Residue replacements in a minibinder against a four-helix bundle copper-binding protein

The starting design is a 93-residue minibinder that lays its fourth and fifth helices against a largely helical surface of the target, a four-helix bundle copper-binding protein from Pseudomonadota. All structures and outcomes here are computational predictions, and none comes from an assay.

Target: MLSHQPHMQDRVLTQCILDCLDCRQTCLETVLYCLNTGGKHAESAQLRLLYDCIDICQTSADFMLFGSEMHAQICTSSAAICERCAQGCDEFADDPRMQACAEMCRRCAASCRHMGMKQAA

Starting design: GKSLKERAKEALKGKDPKYKKAANLIIDVIESNLSEEAIEKAYEYVKENLSLKEFYYIINLLLELLVEDGDEDAGEIAFEFMITFEERRRRER

Computed backbone of the complex, before any changes:
């Protein structure tokens, strides 16, 4: 009786929005952590990666929440920017906070990369 | 053309061999359209051998390859497996 293939697609959109918002929050908290830690954590290159990720994640979430037909194009950019941020966080291999940020950024990248595919055809 | 497994092998050249094996098992999930047998094999291997960060790295690599192919159906299945993996992992904590 219950056949729910369409239900999976609704879950995907909702999950991508949540992943973007979670990633944005994680990156904001990581900026504060990096500033408090200082040194290499607080170098402009590292902070810029986090700020780029914050900005694009908010934009992606907004496009999806508003139902913009252009959300897939934005999500494609989000995937690349989040992956770049994750790579920056990876440089801090012995720092669990930076590794957790990289993990969240990559999860968000996967959600956004998948969402971006829906408009590639 | 090259199969998804061959392309993943090339992208993972020089990396820890566990990544190629994980990728192959996840590709089996994709190609079988989420068969329970493939999911079990992939889940058990990834749970035992990869961190969550490494798992997401492999998922992103596969999605990137599927984007290059324009294969939306396979991309959706790969993402569905990621969600399935996370749900099972949470339940088994």
């Amino acid at each position: 009786m219950l056949s729910h293939q369409p239900h999976m697609q609704d879950r995907v959109l909702t999950q991508c929005i949540l992943d973007c918002l979670d990633c944005r929050q994680t990156c904001l908290e990581t900026v504060l952590y990096c500033l408090n830690t200082g040194g290499k954590h607080a170098e402009s290159a590292q902070l810029r990666l986090l700020y780029d990720c914050i900005d694009i994640c908010q934009t992606s979430a907004d496009f999806m929440l508003f139902g913009s037909e252009m959300h897939a194009q934005i999500c494609t950019s989000s995937a690349a920017i989040c992956e770049r941020c994750a790579q920056g966080c990876d440089e801090f291999a012995d720092d669990p906070r930076m590794q957790a940020c990289a993990e969240m950024c990559r999860r968000c990248a996967a959600s956004c990369r998948h969402m971006g595919m829906k408009q590639a055809a | 053309g090259k199969s998804l497994k061959e392309r993943a092998k090339e992208a993972l050249k020089g990396k820890d061999p566990k990544y190629k094996k994980a990728a192959n098992l996840i590709i089996d999930v994709i190609e079988s359209n989420l068969s329970e047998e493939a999911i079990e094999k992939a889940y058990e291997y990834v749970k035992e051998n990869l961190s969550l960060k490494e798992f997401y790295y492999i998922i992103n690599l596969l999605l990137e390859l599927l984007v290059e192919d324009g294969d939306e159906d396979a991309g959706e299945i790969a993402f569905e497996f990621m969600i399935t993996f996370e749900e099972r992992r949470r339940r088994e904590r």

The binder's helix 4 runs along the target from E103 through R106 and A110 to M117, while helix 5 meets target R107, H114 and K118. Each design is made from, and compared with, the best one so far, called the incumbent. Replaced residues always belong to the binder.

1. The first design combines Y56->L and E72->I. Y56 lies against target E103, R106 and R107, hydrogen-bonding to R107, and E72 touches target K118. Predicted affinity decreases sharply, and no reliable binding pose emerges. Losing a broad ring or an acid beside these basic residues could each be responsible.

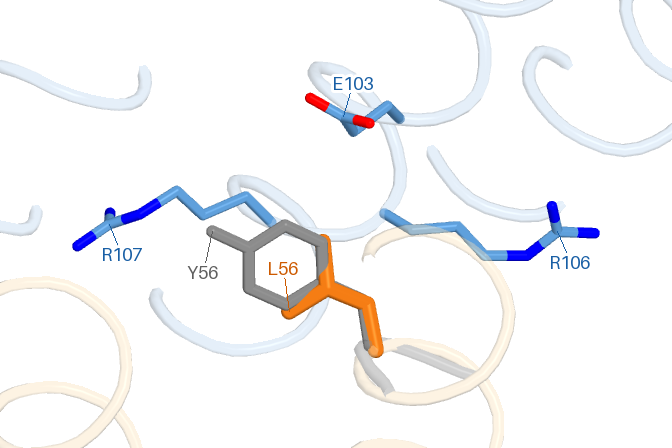
Y56->L overlaid on the incumbent's pose, with the old side chain gray, the new one orange and target E103, R106 and R107 blue. Only one of the repeated predictions is pictured each time, with dashes for its possible hydrogen bonds; the text goes by what most predictions agree on, which may be fewer bonds.

2. Next come Y57->N, N60->L and G75->D. N60 hydrogen-bonds to target R113 and the backbone of R106 and A110; Y57 grazes target R106, and G75 grazes H114 and M117. The calculation strongly disfavors the set, leaving its placement uncertain. Leucine cannot make asparagine's hydrogen bonds, which is one plausible cause.

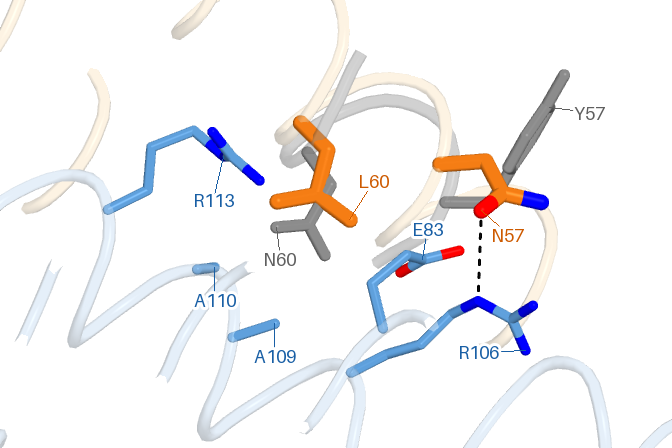
N60->L and Y57->N with target E83, R106, A109, A110 and R113.

3. Y56->W, L66->F and E72->L alter the tyrosine beside target R107, a leucine skimming target M117 and the acid at target K118. The combination is computed to be very unfavorable, with no dependable pose. Larger rings may not fit, though the lost acid is also a suspect.

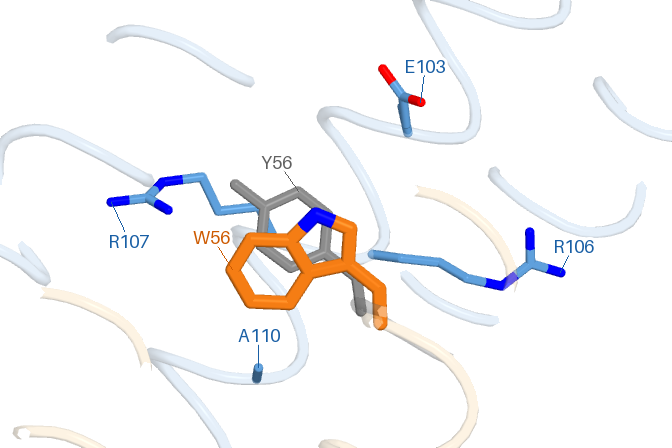
Y56->W with target E103, R106, R107 and A110.

4. E72->L, E80->A and E87->K replace acids that respectively touch target K118, brush M8 and form a salt bridge with R11. Predicted affinity decreases greatly, and the complex is poorly defined. A more positive binder probably suits this arginine-rich surface badly.

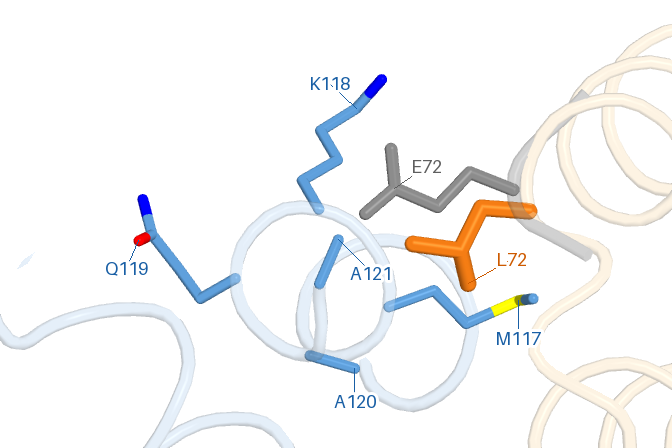
E72->L overlaid on the incumbent's pose, near target M117, K118 and Q119.

5. I59->W changes a residue in marginal contact with target A110. The calculation strongly disfavors it and settles on no pose. There is probably too little room for tryptophan, either at the interface or within the binder.

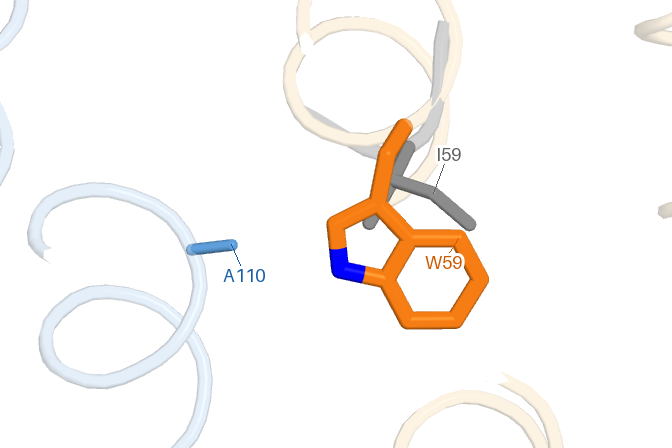
I59->W overlaid on the incumbent's pose, beside target A110.

6. F79->R replaces a ring resting on target V12, A110, S111 and H114. This is computed to be highly unfavorable, and no convincing complex forms. Arginine likely brings an unwelcome charge into a partly nonpolar patch.

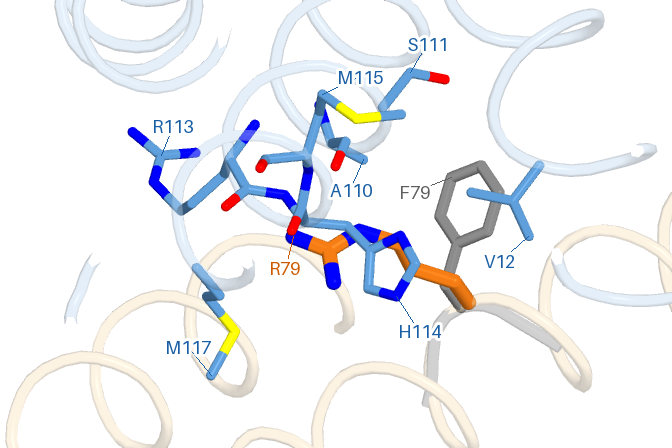
F79->R overlaid on the incumbent's pose, with target V12, A110, S111 and H114.

7. K53->S shortens a lysine that forms a salt bridge with target D90, hydrogen-bonds to Q99, touches E103 and sits near the like-charged R106. Predicted affinity increases greatly, and this design becomes the incumbent. S53 keeps the contact with target E103 and hydrogen-bonds to R106. Trading repulsion for a hydrogen bond apparently outweighs the lost lysine interactions.

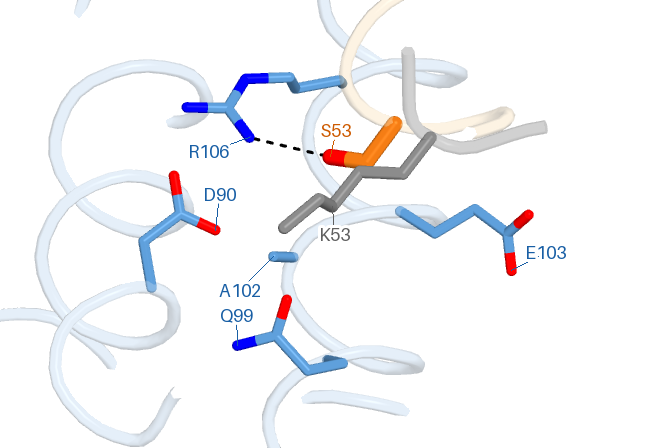
K53->S with target D90, Q99, E103 and R106.

8. V67->Q and F79->Y change the valine against target M117 and the ring now against A110, S111 and H114. The calculation favors the pair, and both are carried forward. Q67 still touches target M117 and adds hydrogen bonds to T76 and R113. Y79 rests on target V12 and H114, and binder Y57 gains contact with target E83. The new hydrogen bonds may explain the gain, but neither replacement is tested alone.

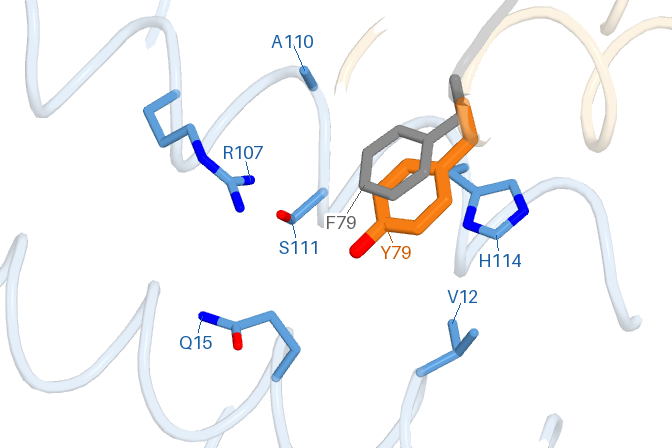
F79->Y with target V12, A110, S111 and H114.

9. This design carries Y56->F, I59->V and E86->S. Y56 lies along target E103, R106 and R107, I59 grazes target A110, and E86 forms a salt bridge with target R107. Predicted affinity decreases steeply, with no trustworthy pose. The lost salt bridge is a reasonable suspect, although the missing hydroxyl or methyl group may matter too.

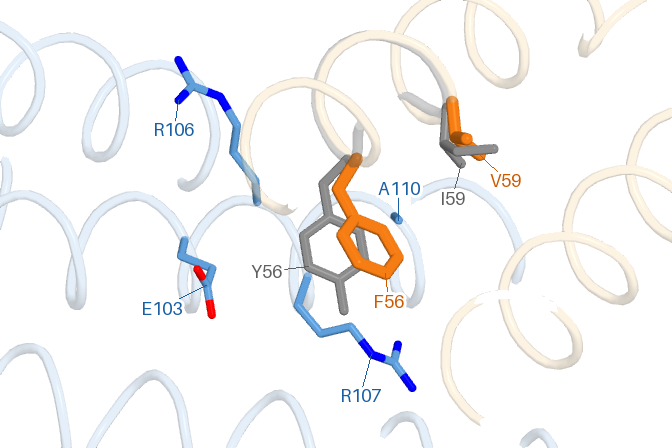
Y56->F and I59->V overlaid on the incumbent's pose, with target E103, R106, R107 and A110.

10. Y57->F, E64->D and Q67->E are applied together. Y57 contacts target E83 and R106, E64 touches target R113, and Q67 hydrogen-bonds to target T76 and R113. The result is computed to be unfavorable. D64 and E67 both form salt bridges with target R113, but the bond to T76 disappears and F57 only skims its former partners. Two acids sharing one arginine may not repay those losses.

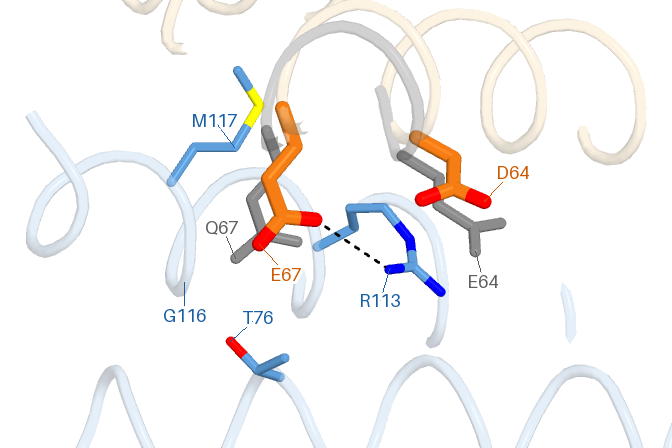
Q67->E and E64->D with target T76, R113 and M117.

11. Y79->D exchanges the ring on target V12 and H114 for a short acid. The calculation heavily disfavors it and cannot place the binder reliably. Since arginine also fares poorly here, the position probably needs a broad, uncharged side chain.

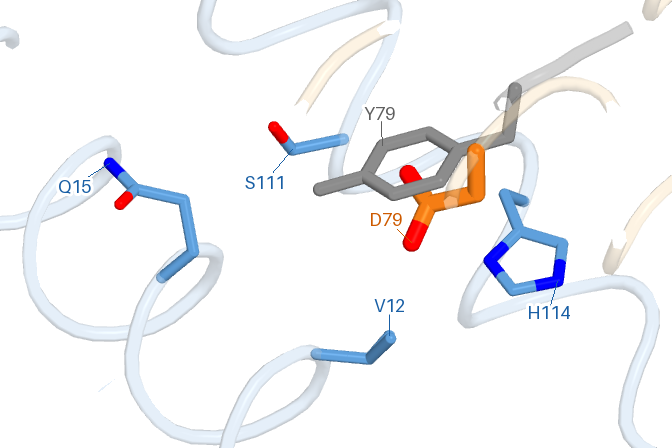
Y79->D with target V12, Q15, S111 and H114.

12. G75->D, Y79->E and E86->W affect the glycine near target H114 and M117, the ring on V12 and H114, and the salt bridge to R107. Predicted affinity decreases drastically, and the pose is unresolved. An acid at binder position 79 may suffice to explain this, as design 11 suggests.

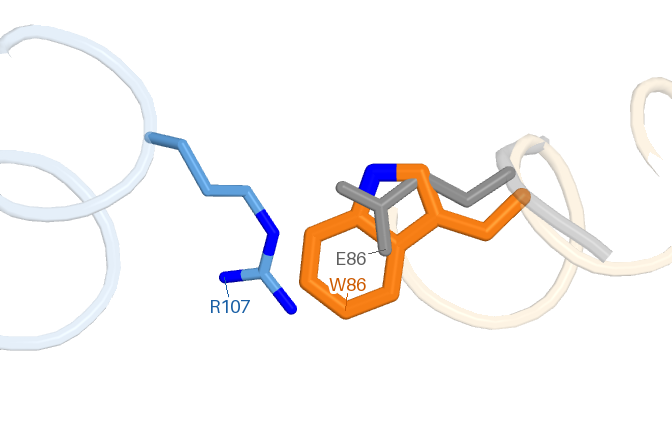
E86->W overlaid on the incumbent's pose, beside target R107.

13. I77->V trims a helix 5 residue with no persistent target contact. Predicted affinity is essentially unchanged, and the incumbent stays. Valine makes no steady contact either, which likely explains the indifference.

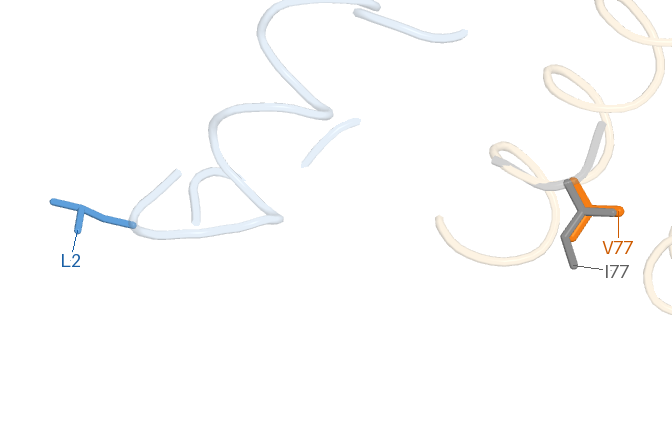
I77->V with target L2.

14. E64->L, D71->P and E86->M replace an acid against target R113, a loop residue brushing M117 and the partner of R107. The set is computed to be strongly unfavorable and yields no clear pose. Removing three negative charges may weaken attraction to the basic surface, and proline could also distort the loop.

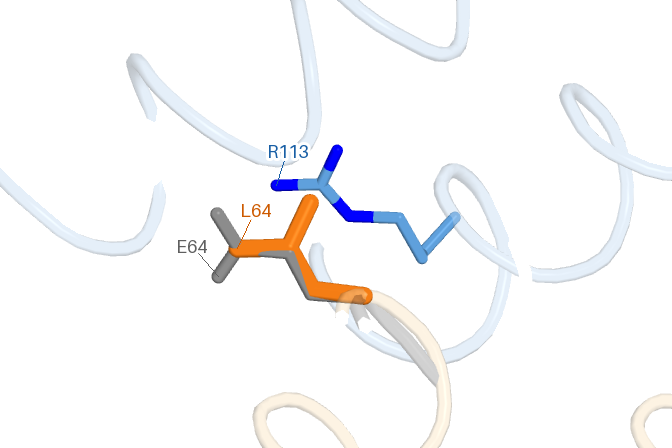
E64->L overlaid on the incumbent's pose, beside target R113.

15. N60->F and Y79->R change the asparagine bonded to the target backbone at R106 and A110, and the ring on V12 and H114. The pair is strongly disfavored by the calculation, with no credible pose. Arginine at 79 is already costly alone in design 6, so the phenylalanine's share is unknown.

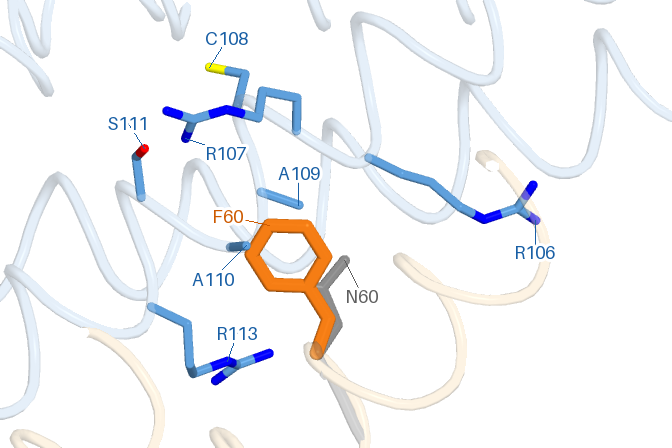
N60->F with target R106, A109, A110 and R113.

16. I77->A cuts further into the isoleucine that has no lasting target contact. The change is computed to be about neutral and is not kept. Alanine also forms no steady contact, so this side chain appears to contribute little.

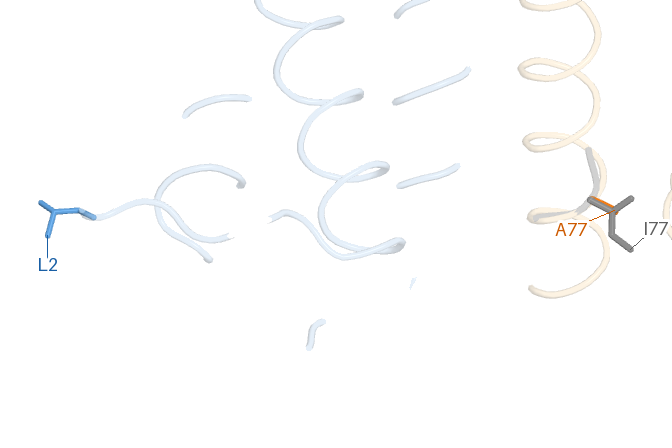
I77->A with target L2.

17. E64->V, D73->M and Y79->L replace the acid at target R113, an acid without steady contact and the ring on target V12 and H114. Predicted affinity decreases by a wide margin, and the binding mode is uncertain. Leucine may be a poor substitute for an aromatic ring, but the two lost charges confound that reading.

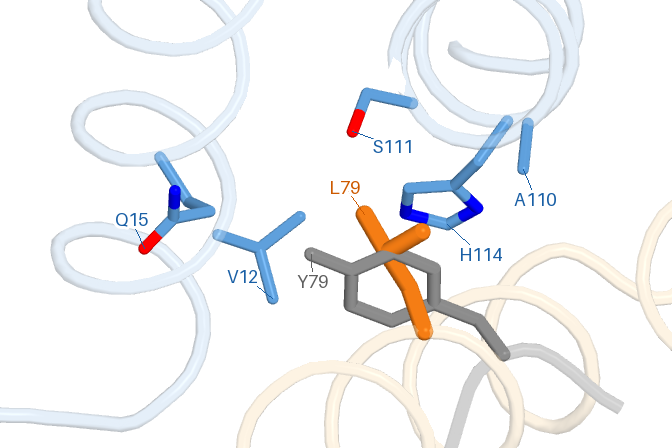
Y79->L with target V12, A110, S111 and H114.

18. R7->Q, L61->V and E76->D change two residues without steady target contact and an acid that hydrogen-bonds to target H114 and forms a salt bridge with K118. The set is computed to be favorable, and all three are kept. D76 preserves both interactions, while binder E64 and E72 gain salt bridges to target R113 and K118, respectively. A small shift in fit may be responsible, but the contacts do not show which replacement matters.

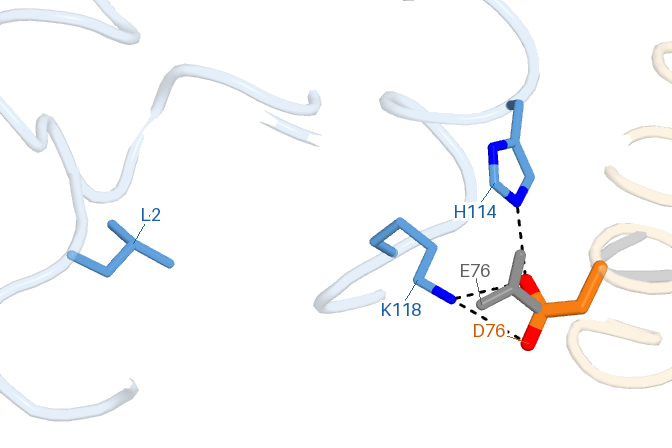
E76->D with target L2, H114 and K118.

Design 18 is the best overall, carrying R7->Q, K53->S, L61->V, V67->Q, E76->D and F79->Y. Its interface is confidently modelled, and its predicted affinity is far higher than the starting design's.

Final design: GKSLKEQAKEALKGKDPKYKKAANLIIDVIESNLSEEAIEKAYEYVKENLSLSEFYYIINVLLELLQEDGDEDAGDIAYEFMITFEERRRRER

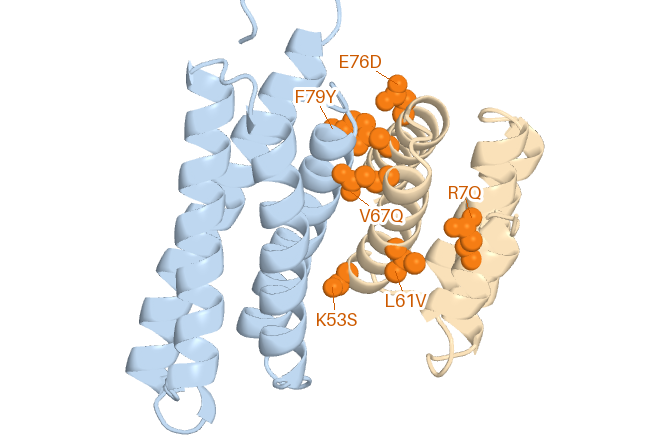
The final complex, with the target pale blue, the binder pale orange and side chains that differ from the start as orange spheres.

The predictions favor a binder that meets this target's basic residues with acids and neutral polar groups. The clearest evidence supports a small hydrogen-bonding residue at binder position 53, beside target R106, and an uncharged aromatic ring at 79, against target V12 and H114.

Other preferences rest on contacts and combined replacements, so they are less certain. The best design keeps Y56 along target E103, R106 and R107, N60 bonded to the target backbone, and Q67 reaching target T76 and R113. Its acids pair with target R107 (from position 86), R113 (from 64) and K118 (from 72 and 76). Binder L52, L63 and M82 supply nonpolar contact, though they are never varied, and position 77 tolerates smaller side chains.

The calculations argue against lysine at binder position 53, charge at 79 and tryptophan at 59. Every design that puts a hydrophobic residue in place of N60, E64, E72 or E86 is also disfavored, though always in company with other replacements.